The antibody Fv covered a surface of a Streptomyces beta/gamma crystallin built mainly from strands, where lysine and arginine side chains lay beside aromatic rings, bordered by loops and a short helical stretch.

Target sequence: MALLILNRLHCNETTDGPGADDIYIKVGNERVWGEQEFGDEQERNIGVSRLFGSKVRVAVWEGDDAPSLDDRIGAFWVHSSQVGDGEQAEALTGDGSHYDLYYTVVAE

Starting Fv: VH: QVQLQESGAGLVKPSETLSLTCGVAGGSMSNYFWSWIRQPPGKGLEWIGEILHDGKADYNPSLKSRVTISVDTSKSQFSLKLSSVTAADTAVYYCARSEIPDSQIERTSYWGQGTLVTVSS VL: DIQMTQSPSILSASVGDRVTITCRASQSIDRELAWYQQKPGKAPTLVIYDASTLQSGVPSRFSGTESGTEFTLTISSLQPDDFATYYCQQISDYPETFGQGTKLEIK

Modelled complex:
Amino acid sequence: MALLILNRLHCNETTDGPGADDIYIKVGNERVWGEQEFGDEQERNIGVSRLFGSKVRVAVWEGDDAPSLDDRIGAFWVHSSQVGDGEQAEALTGDGSHYDLYYTVVAE
Amino acid sequence: QVQLQESGAGLVKPSETLSLTCGVAGGSMSNYFWSWIRQPPGKGLEWIGEILHDGKADYNPSLKSRVTISVDTSKSQFSLKLSSVTAADTAVYYCARSEIPDSQIERTSYWGQGTLVTVSS
Amino acid sequence: DIQMTQSPSILSASVGDRVTITCRASQSIDRELAWYQQKPGKAPTLVIYDASTLQSGVPSRFSGTESGTEFTLTISSLQPDDFATYYCQQISDYPETFGQGTKLEIK
């Protein structure tokens, strides 16, 4: 098993449209964090972790009043070969936004 | 150009262990996921599991108690063992390689030719 | 587990026809869907990944679209080489699961 640690999320630019973003994060099909409000240039600590086998999907979503209208900011795979690479960053740019998700993969 | 080839016994007795090896030629095993998929005759496809070159594997929960996938990068091979087989495990077994370019998109574009394994007395 | 419901099971068509094949996911899978073509006695071959992106070497008459949890494979003008069985696959979550298949056969 490997351990995914979600460290922090930085917003460089919120999604197109009015107002702040309300962000949540899924690992696999589980919502693990959020909703949290973001404006431009805001950063929030996450501090959650999940065990996984060979790979796991991580997705960042912007929530609406109706969940069927949620927008995906971006998604990516984390794989067990990243153990020992230290903190990594993934740029997520859906719907005109730019977020950087910082994470680490460690052995368990 | 990577090529995959399944090998192993084509006939297995009930309650015994099905064992297959996939040989990988023409490429590195590193940074790819190596999968087993099966297809009962005349039926659809079932994902069995996959393994990374570091030996970390994920399995279909329906088979997890009976299945082991292993990798031997020094031989450019990965393997499938399925214990306690019944007639329901009769299928064509495929090995495959999955790619995750830029960590965002997965695709399975390389498949072995498949090998039929029959479970029969 | 995410269930993929594929329809129709059998589709009869003629060369030159426009055909569509549909998969519905039991929950959101985003765009994590692939389409495969399988001819008798052969391994599946990748046609489309990421819901709508053509695999290298696949003719442009193939296309994929999505709307919510419904995904469609379209062949705009059917050719003799296109008669085969087609499968969708979701790769959003483990276990990865396939639709039951659509056999596309000559009318």

Binder residues carry the label HC (heavy chain) or LC (light chain), and unlabelled residues belong to the target. Numbering runs sequentially along each chain. At the outset, target K55 formed salt bridges with HC E50, HC E106 and LC E96, while R57 and R72 faced acidic residues of CDR-L1. CDR-H3 lay along W77, and CDR-H2 reached the helical S80 and S81. Every effect described here came from scoring a predicted structure, and neither structures nor outcomes were tested experimentally.

## Round 1: HC 33 and 104

Two HC replacements, F to Y at position 33 and Q to S at position 104, were predicted to be harmless. HC Y33 hydrogen-bonded to H79 and touched W77 but left S54 and K55, while the shorter HC S104 lost hydrogen bonds to R57 and E90. The pose shifted, and gains may have offset losses. The starting design remained the parent.

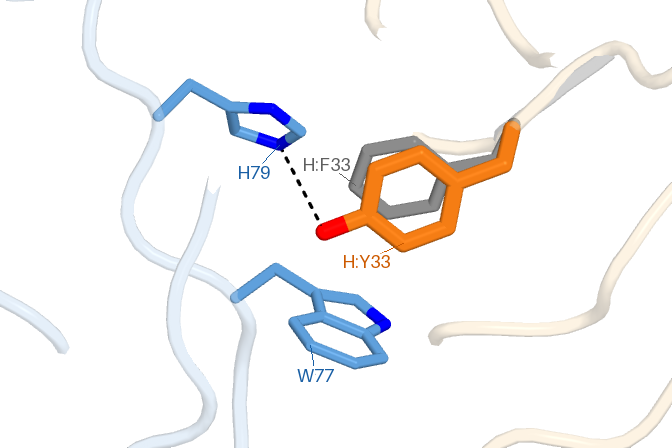
HC F to Y at position 33 near W77 and H79, with the old binder laid onto the new pose, the old side chain gray, the new orange and target residues blue. Only one of the repeated predictions is pictured each time, with dashes for its possible hydrogen bonds; some don't hold up in repeat predictions, and the text doesn't count them.

## Round 2: HC 52 and 106

The predicted effect of HC L to K at position 52 with HC E to G at position 106 was negative. In the parent, HC L52 rested against S80 and S81, and HC E106 paired with K55. The variant could not be placed reliably, so its contacts offered no explanation.

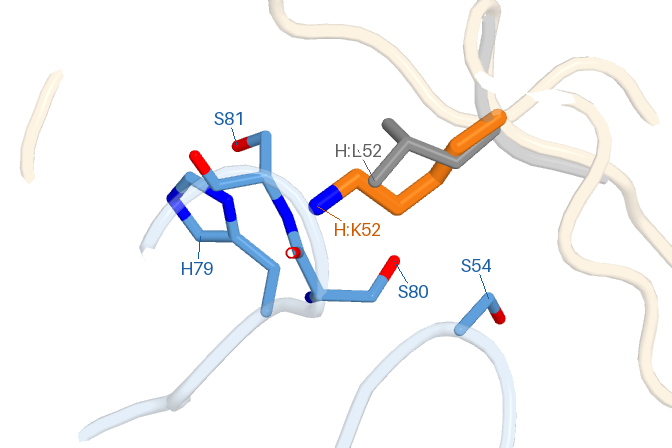
HC L to K at position 52, laid onto the parent's pose beside S54, H79, S80 and S81.

## Round 3: HC 52 and 102

HC L to D at position 52 and HC D to K at position 102 gave a variant inferior by the score. Its pose was also uncertain. Because HC D102 had made no lasting contact, suspicion fell on the loss of leucine beside the helix, although the charge reversal could have contributed.

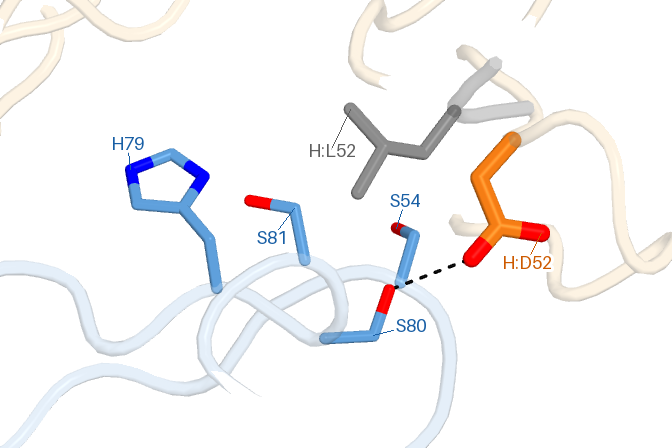
HC L to D at position 52, with S54, H79, S80 and S81.

## Round 4: HC 52 and 56

Combining HC L to E at position 52 with HC K to R at position 56 was predicted to be harmful. HC K56 had lain against M1, S54 and S80, and no dependable pose emerged for the variant. The recurring pattern suggested that HC position 52 tolerated neither charge, though it was never changed alone.

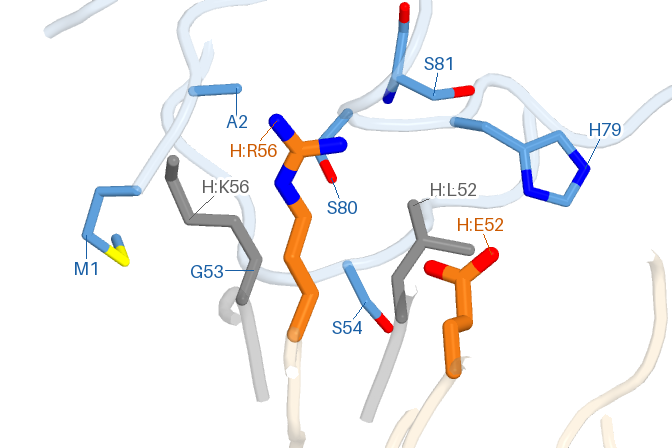
HC L to E at position 52 and K to R at position 56, with M1, A2, G53, S54, H79, S80 and S81.

## Round 5: HC 106 and LC 93

HC E to L at position 106 and LC D to T at position 93 had a strongly positive predicted effect. HC L106 exchanged a salt bridge to K55 for nonpolar contact with K55 and W77. LC T93 stayed against N29 without the former hydrogen bond. Since K55 had other acidic partners, covering its hydrocarbon stem and the neighbouring indole may have been worth more than another carboxylate. Neither replacement was isolated, and both entered the new parent.

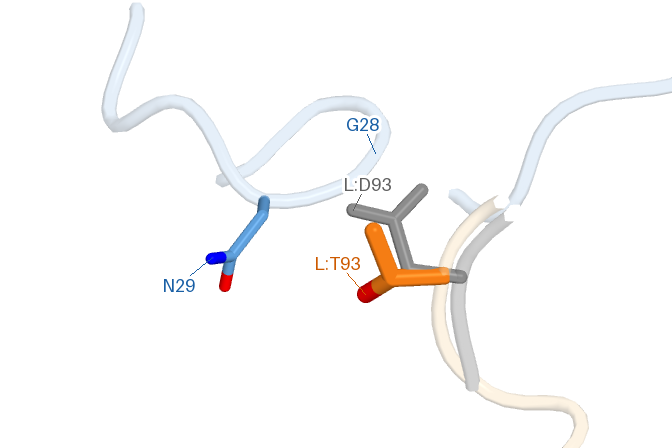
LC D to T at position 93, beside G28 and N29.

## Round 6: LC 92

A single replacement, LC S to L at position 92, was predicted to be helpful. Serine had only grazed R57 and W77, whereas leucine settled against G28, N29 and R57. The larger nonpolar side chain probably filled space between the target's loop and strand. This variant became the parent.

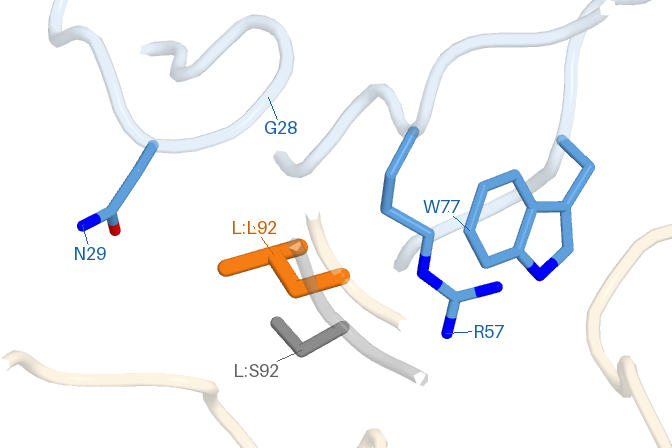
LC S to L at position 92, among G28, N29, R57 and W77.

## Round 7: HC 104 and LC 91

With HC Q to R at position 104 and LC I to L at position 91, the design was superior by the score. HC Q104 had bonded to R57 through its own backbone. The arginine instead lay against F76, formed a salt bridge with E90 and hydrogen-bonded to the backbone of A91. LC position 91 merely brushed W77 before and after, making arginine the likelier, though unproven, cause. Both replacements were carried forward.

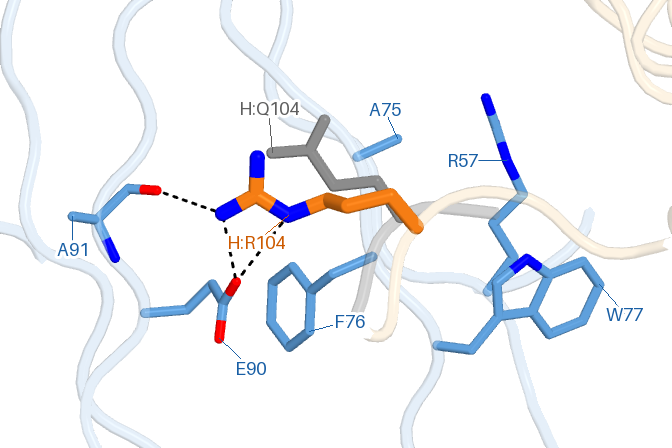
HC Q to R at position 104, with R57, A75, F76, W77, E90 and A91.

## Round 8: HC 33

The predicted effect of HC F to L at position 33 was neutral. The ring had spanned S54, K55 and H79, while leucine reached only K55. HC I100 picked up contact with H79, perhaps compensating. The parent was retained.

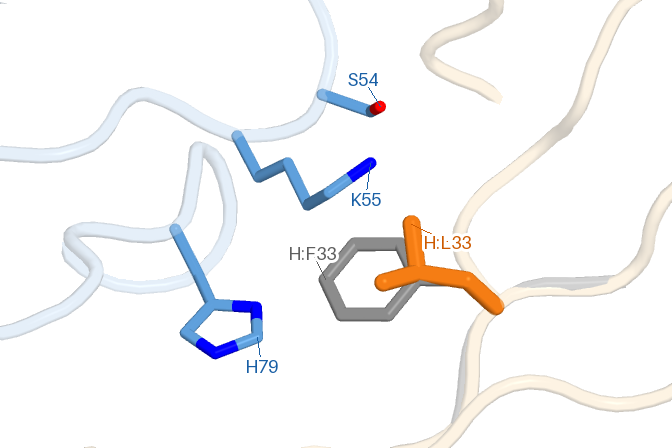
HC F to L at position 33, near S54, K55 and H79.

## Round 9: LC 32 and 91

LC E to Q at position 32 together with LC L to Y at position 91 was predicted to be very harmful. LC E32 had touched W77 and formed a salt bridge with R57, but neither new residue held a steady contact. HC R104 also lost F76 and E90. The missing charge, the bulkier ring or both may have unseated the Fv.

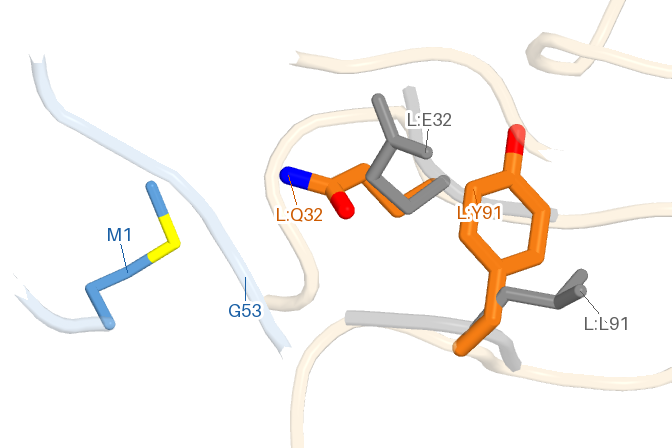
LC E to Q at position 32 and L to Y at position 91, with M1 and G53 drawn and the old binder laid onto the new pose.

## Round 10: HC 106 and LC 93

HC L to E at position 106 and LC T to D at position 93 produced a design far inferior by the score. This reversal of round 5 restored the salt bridge to K55 but removed the leucine's contact with W77. LC T93 had rested on G28, whereas the aspartate only skimmed N29. The uncharged pair again appeared the better fit, even on a basic surface.

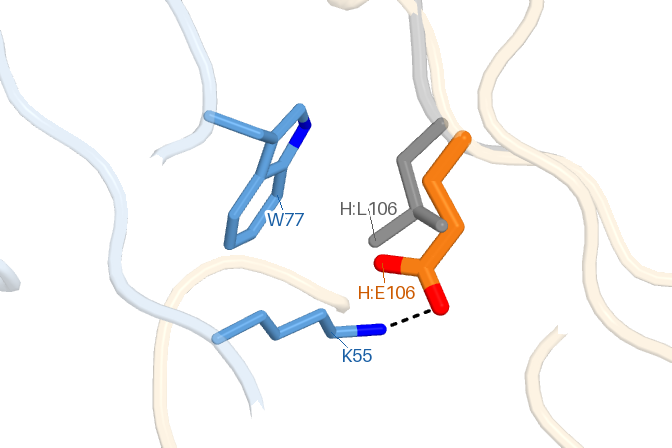
HC L to E at position 106, beside K55 and W77.

## Round 11: HC 33 and 52

HC F to Y at position 33 and HC L to T at position 52 left the score about level. The tyrosine gave up S54 but hydrogen-bonded to H79. Threonine lacked the leucine's contact with S81, and HC D54 lost its hydrogen bonds to the helix. Leucine thus seemed dispensable here, consistent with charge having been the earlier difficulty. Neither replacement was kept.

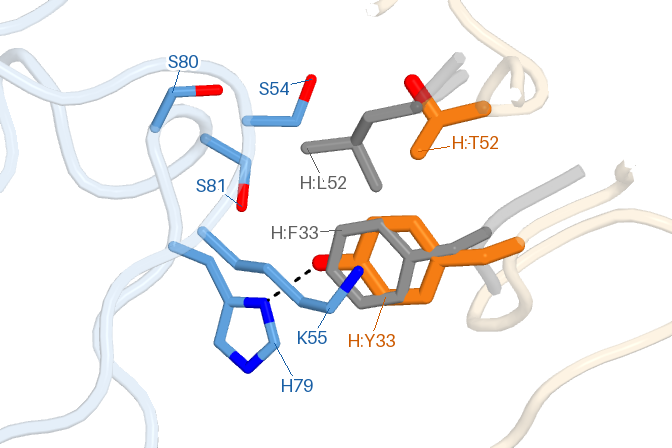
HC F to Y at position 33 and L to T at position 52, with S54, K55, H79, S80 and S81.

## Round 12: LC 31 and 94

The pairing of LC R to K at position 31 with LC Y to G at position 94 was predicted to be harmless. LC R31 had sat near the similarly charged R72, and LC Y94 had hydrogen-bonded to S54 and K55. Neither successor engaged the target steadily. Reduced repulsion and new hydrogen bonds from HC E50 and HC D58 may have balanced the loss. The parent stood.

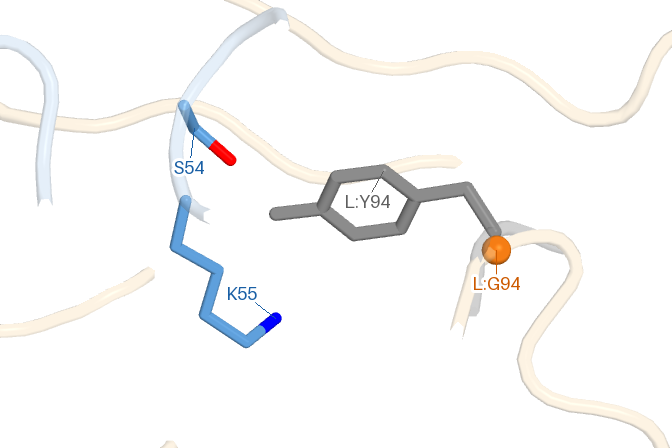
LC Y to G at position 94, near S54 and K55.

## Round 13: LC 30 and 92

For LC D to Y at position 30 with LC L to Q at position 92, the predicted effect was strongly negative. Tyrosine still touched W61 and R72 but lacked the aspartate's salt bridges to R57 and R72. Glutamine hydrogen-bonded to the G28 backbone in place of the leucine's broad fit against G28, N29 and R57, and HC R104 lost its pairing with E90. Poorer nonpolar contact was a plausible cause, though the replacements were not separated.

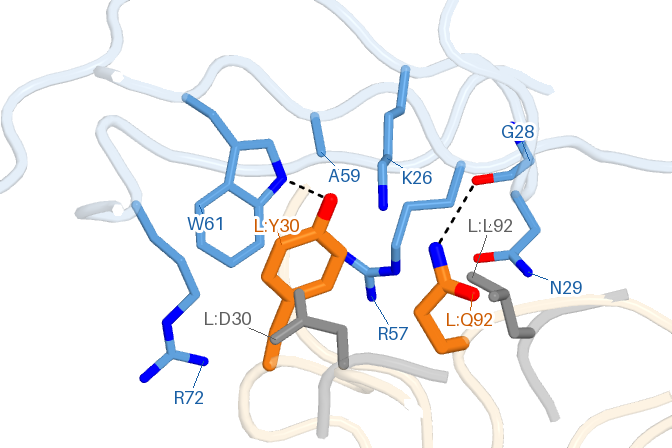
LC D to Y at position 30 and L to Q at position 92, among K26, G28, N29, R57, A59, W61 and R72.

## Round 14: HC 53

On its own, HC H to D at position 53 was predicted to be harmful. Histidine had made only glancing contact with S81, and aspartate made none that lasted. Elsewhere, HC R104 slipped off F76. The local contacts did not explain the result.

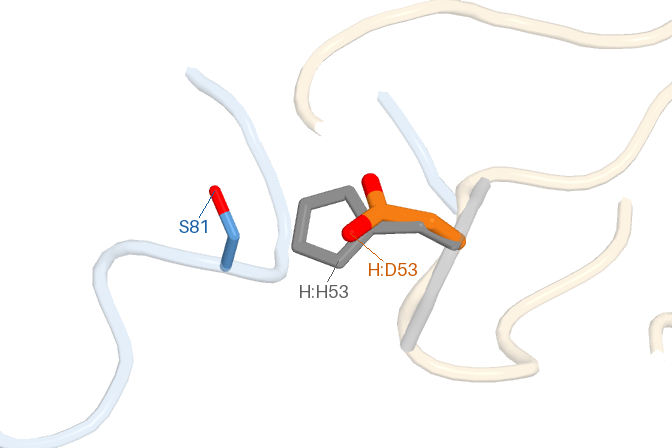
HC H to D at position 53, beside S81.

## Round 15: HC 103 and LC 30

HC S to Y at position 103 and LC D to A at position 30 scored on a par with the parent. HC Y103 preserved the main-chain hydrogen bond to W77 and added contact with H79. Alanine surrendered the salt bridges to R57 and R72, so either these mattered little or the tyrosine made up for them. The parent was unchanged.

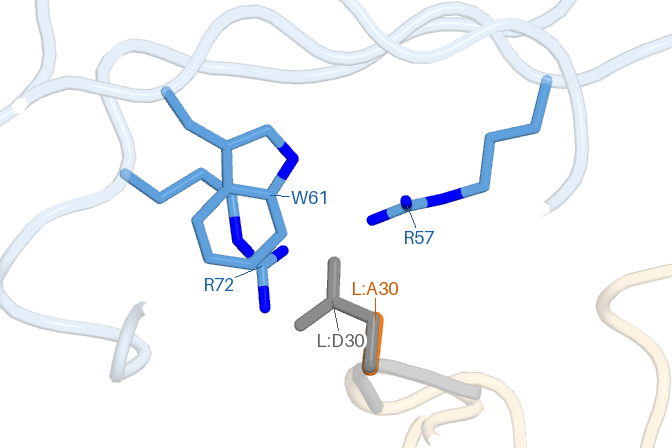
LC D to A at position 30, with R57, W61 and R72.

## Round 16: HC 53 and LC 92

A variant carrying HC H to T at position 53 and LC L to N at position 92 was far inferior by the score. Threonine lost the histidine's light touch on S81. Asparagine hydrogen-bonded to R57 but no longer covered G28 and N29. As in round 13, a polar amide seemed a poor substitute for leucine, although round 14 showed that HC position 53 could also have contributed.

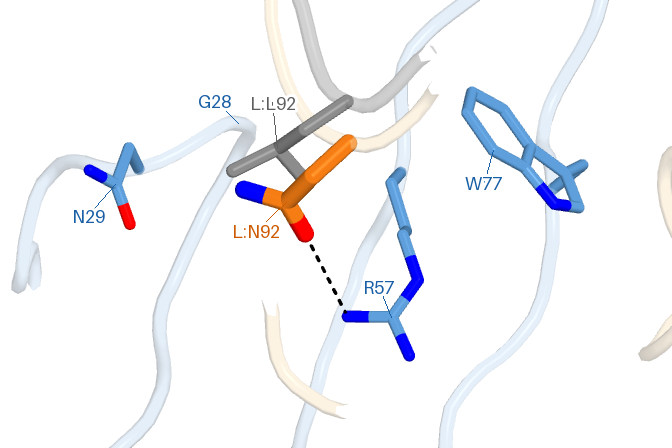
LC L to N at position 92, among G28, N29, R57 and W77.

## What the predictions favored

The best design was the parent established in round 7, far superior to the start by the score and modelled with a confident interface. It carried HC R104, HC L106, LC L91, LC L92 and LC T93.

Final Fv: VH: QVQLQESGAGLVKPSETLSLTCGVAGGSMSNYFWSWIRQPPGKGLEWIGEILHDGKADYNPSLKSRVTISVDTSKSQFSLKLSSVTAADTAVYYCARSEIPDSRILRTSYWGQGTLVTVSS VL: DIQMTQSPSILSASVGDRVTITCRASQSIDRELAWYQQKPGKAPTLVIYDASTLQSGVPSRFSGTESGTEFTLTISSLQPDDFATYYCQQLLTYPETFGQGTKLEIK

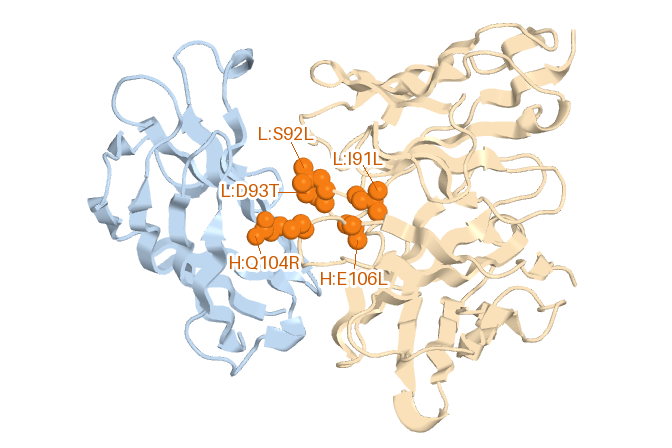
The whole final complex, with the target pale blue, the binder pale orange and side chains that differ from the start as orange spheres.

The predictions favored nonpolar contact alongside charge pairing at the target's basic residues. K55 was met by leucine at HC 106 and glutamates at HC 50 and LC 96, and R57 by leucine at LC 92 and glutamate at LC 32. A long cation at HC 104 reached F76 and E90, a small uncharged residue at LC 93 sat against G28, and the backbone of HC 103 bonded to W77. Of these preferences, only leucine at LC 92 was isolated by a single replacement.

HC 33, the side chain of HC 103, LC 31 and LC 94 appeared more permissive, and LC 30 accepted alanine in one pairing. The predictions disfavored aspartate at HC 53 and, on the evidence of paired replacements, either charge at HC 52, polar amides at LC 92, acids together at HC 106 and LC 93, and glutamine at LC 32 combined with tyrosine at LC 91.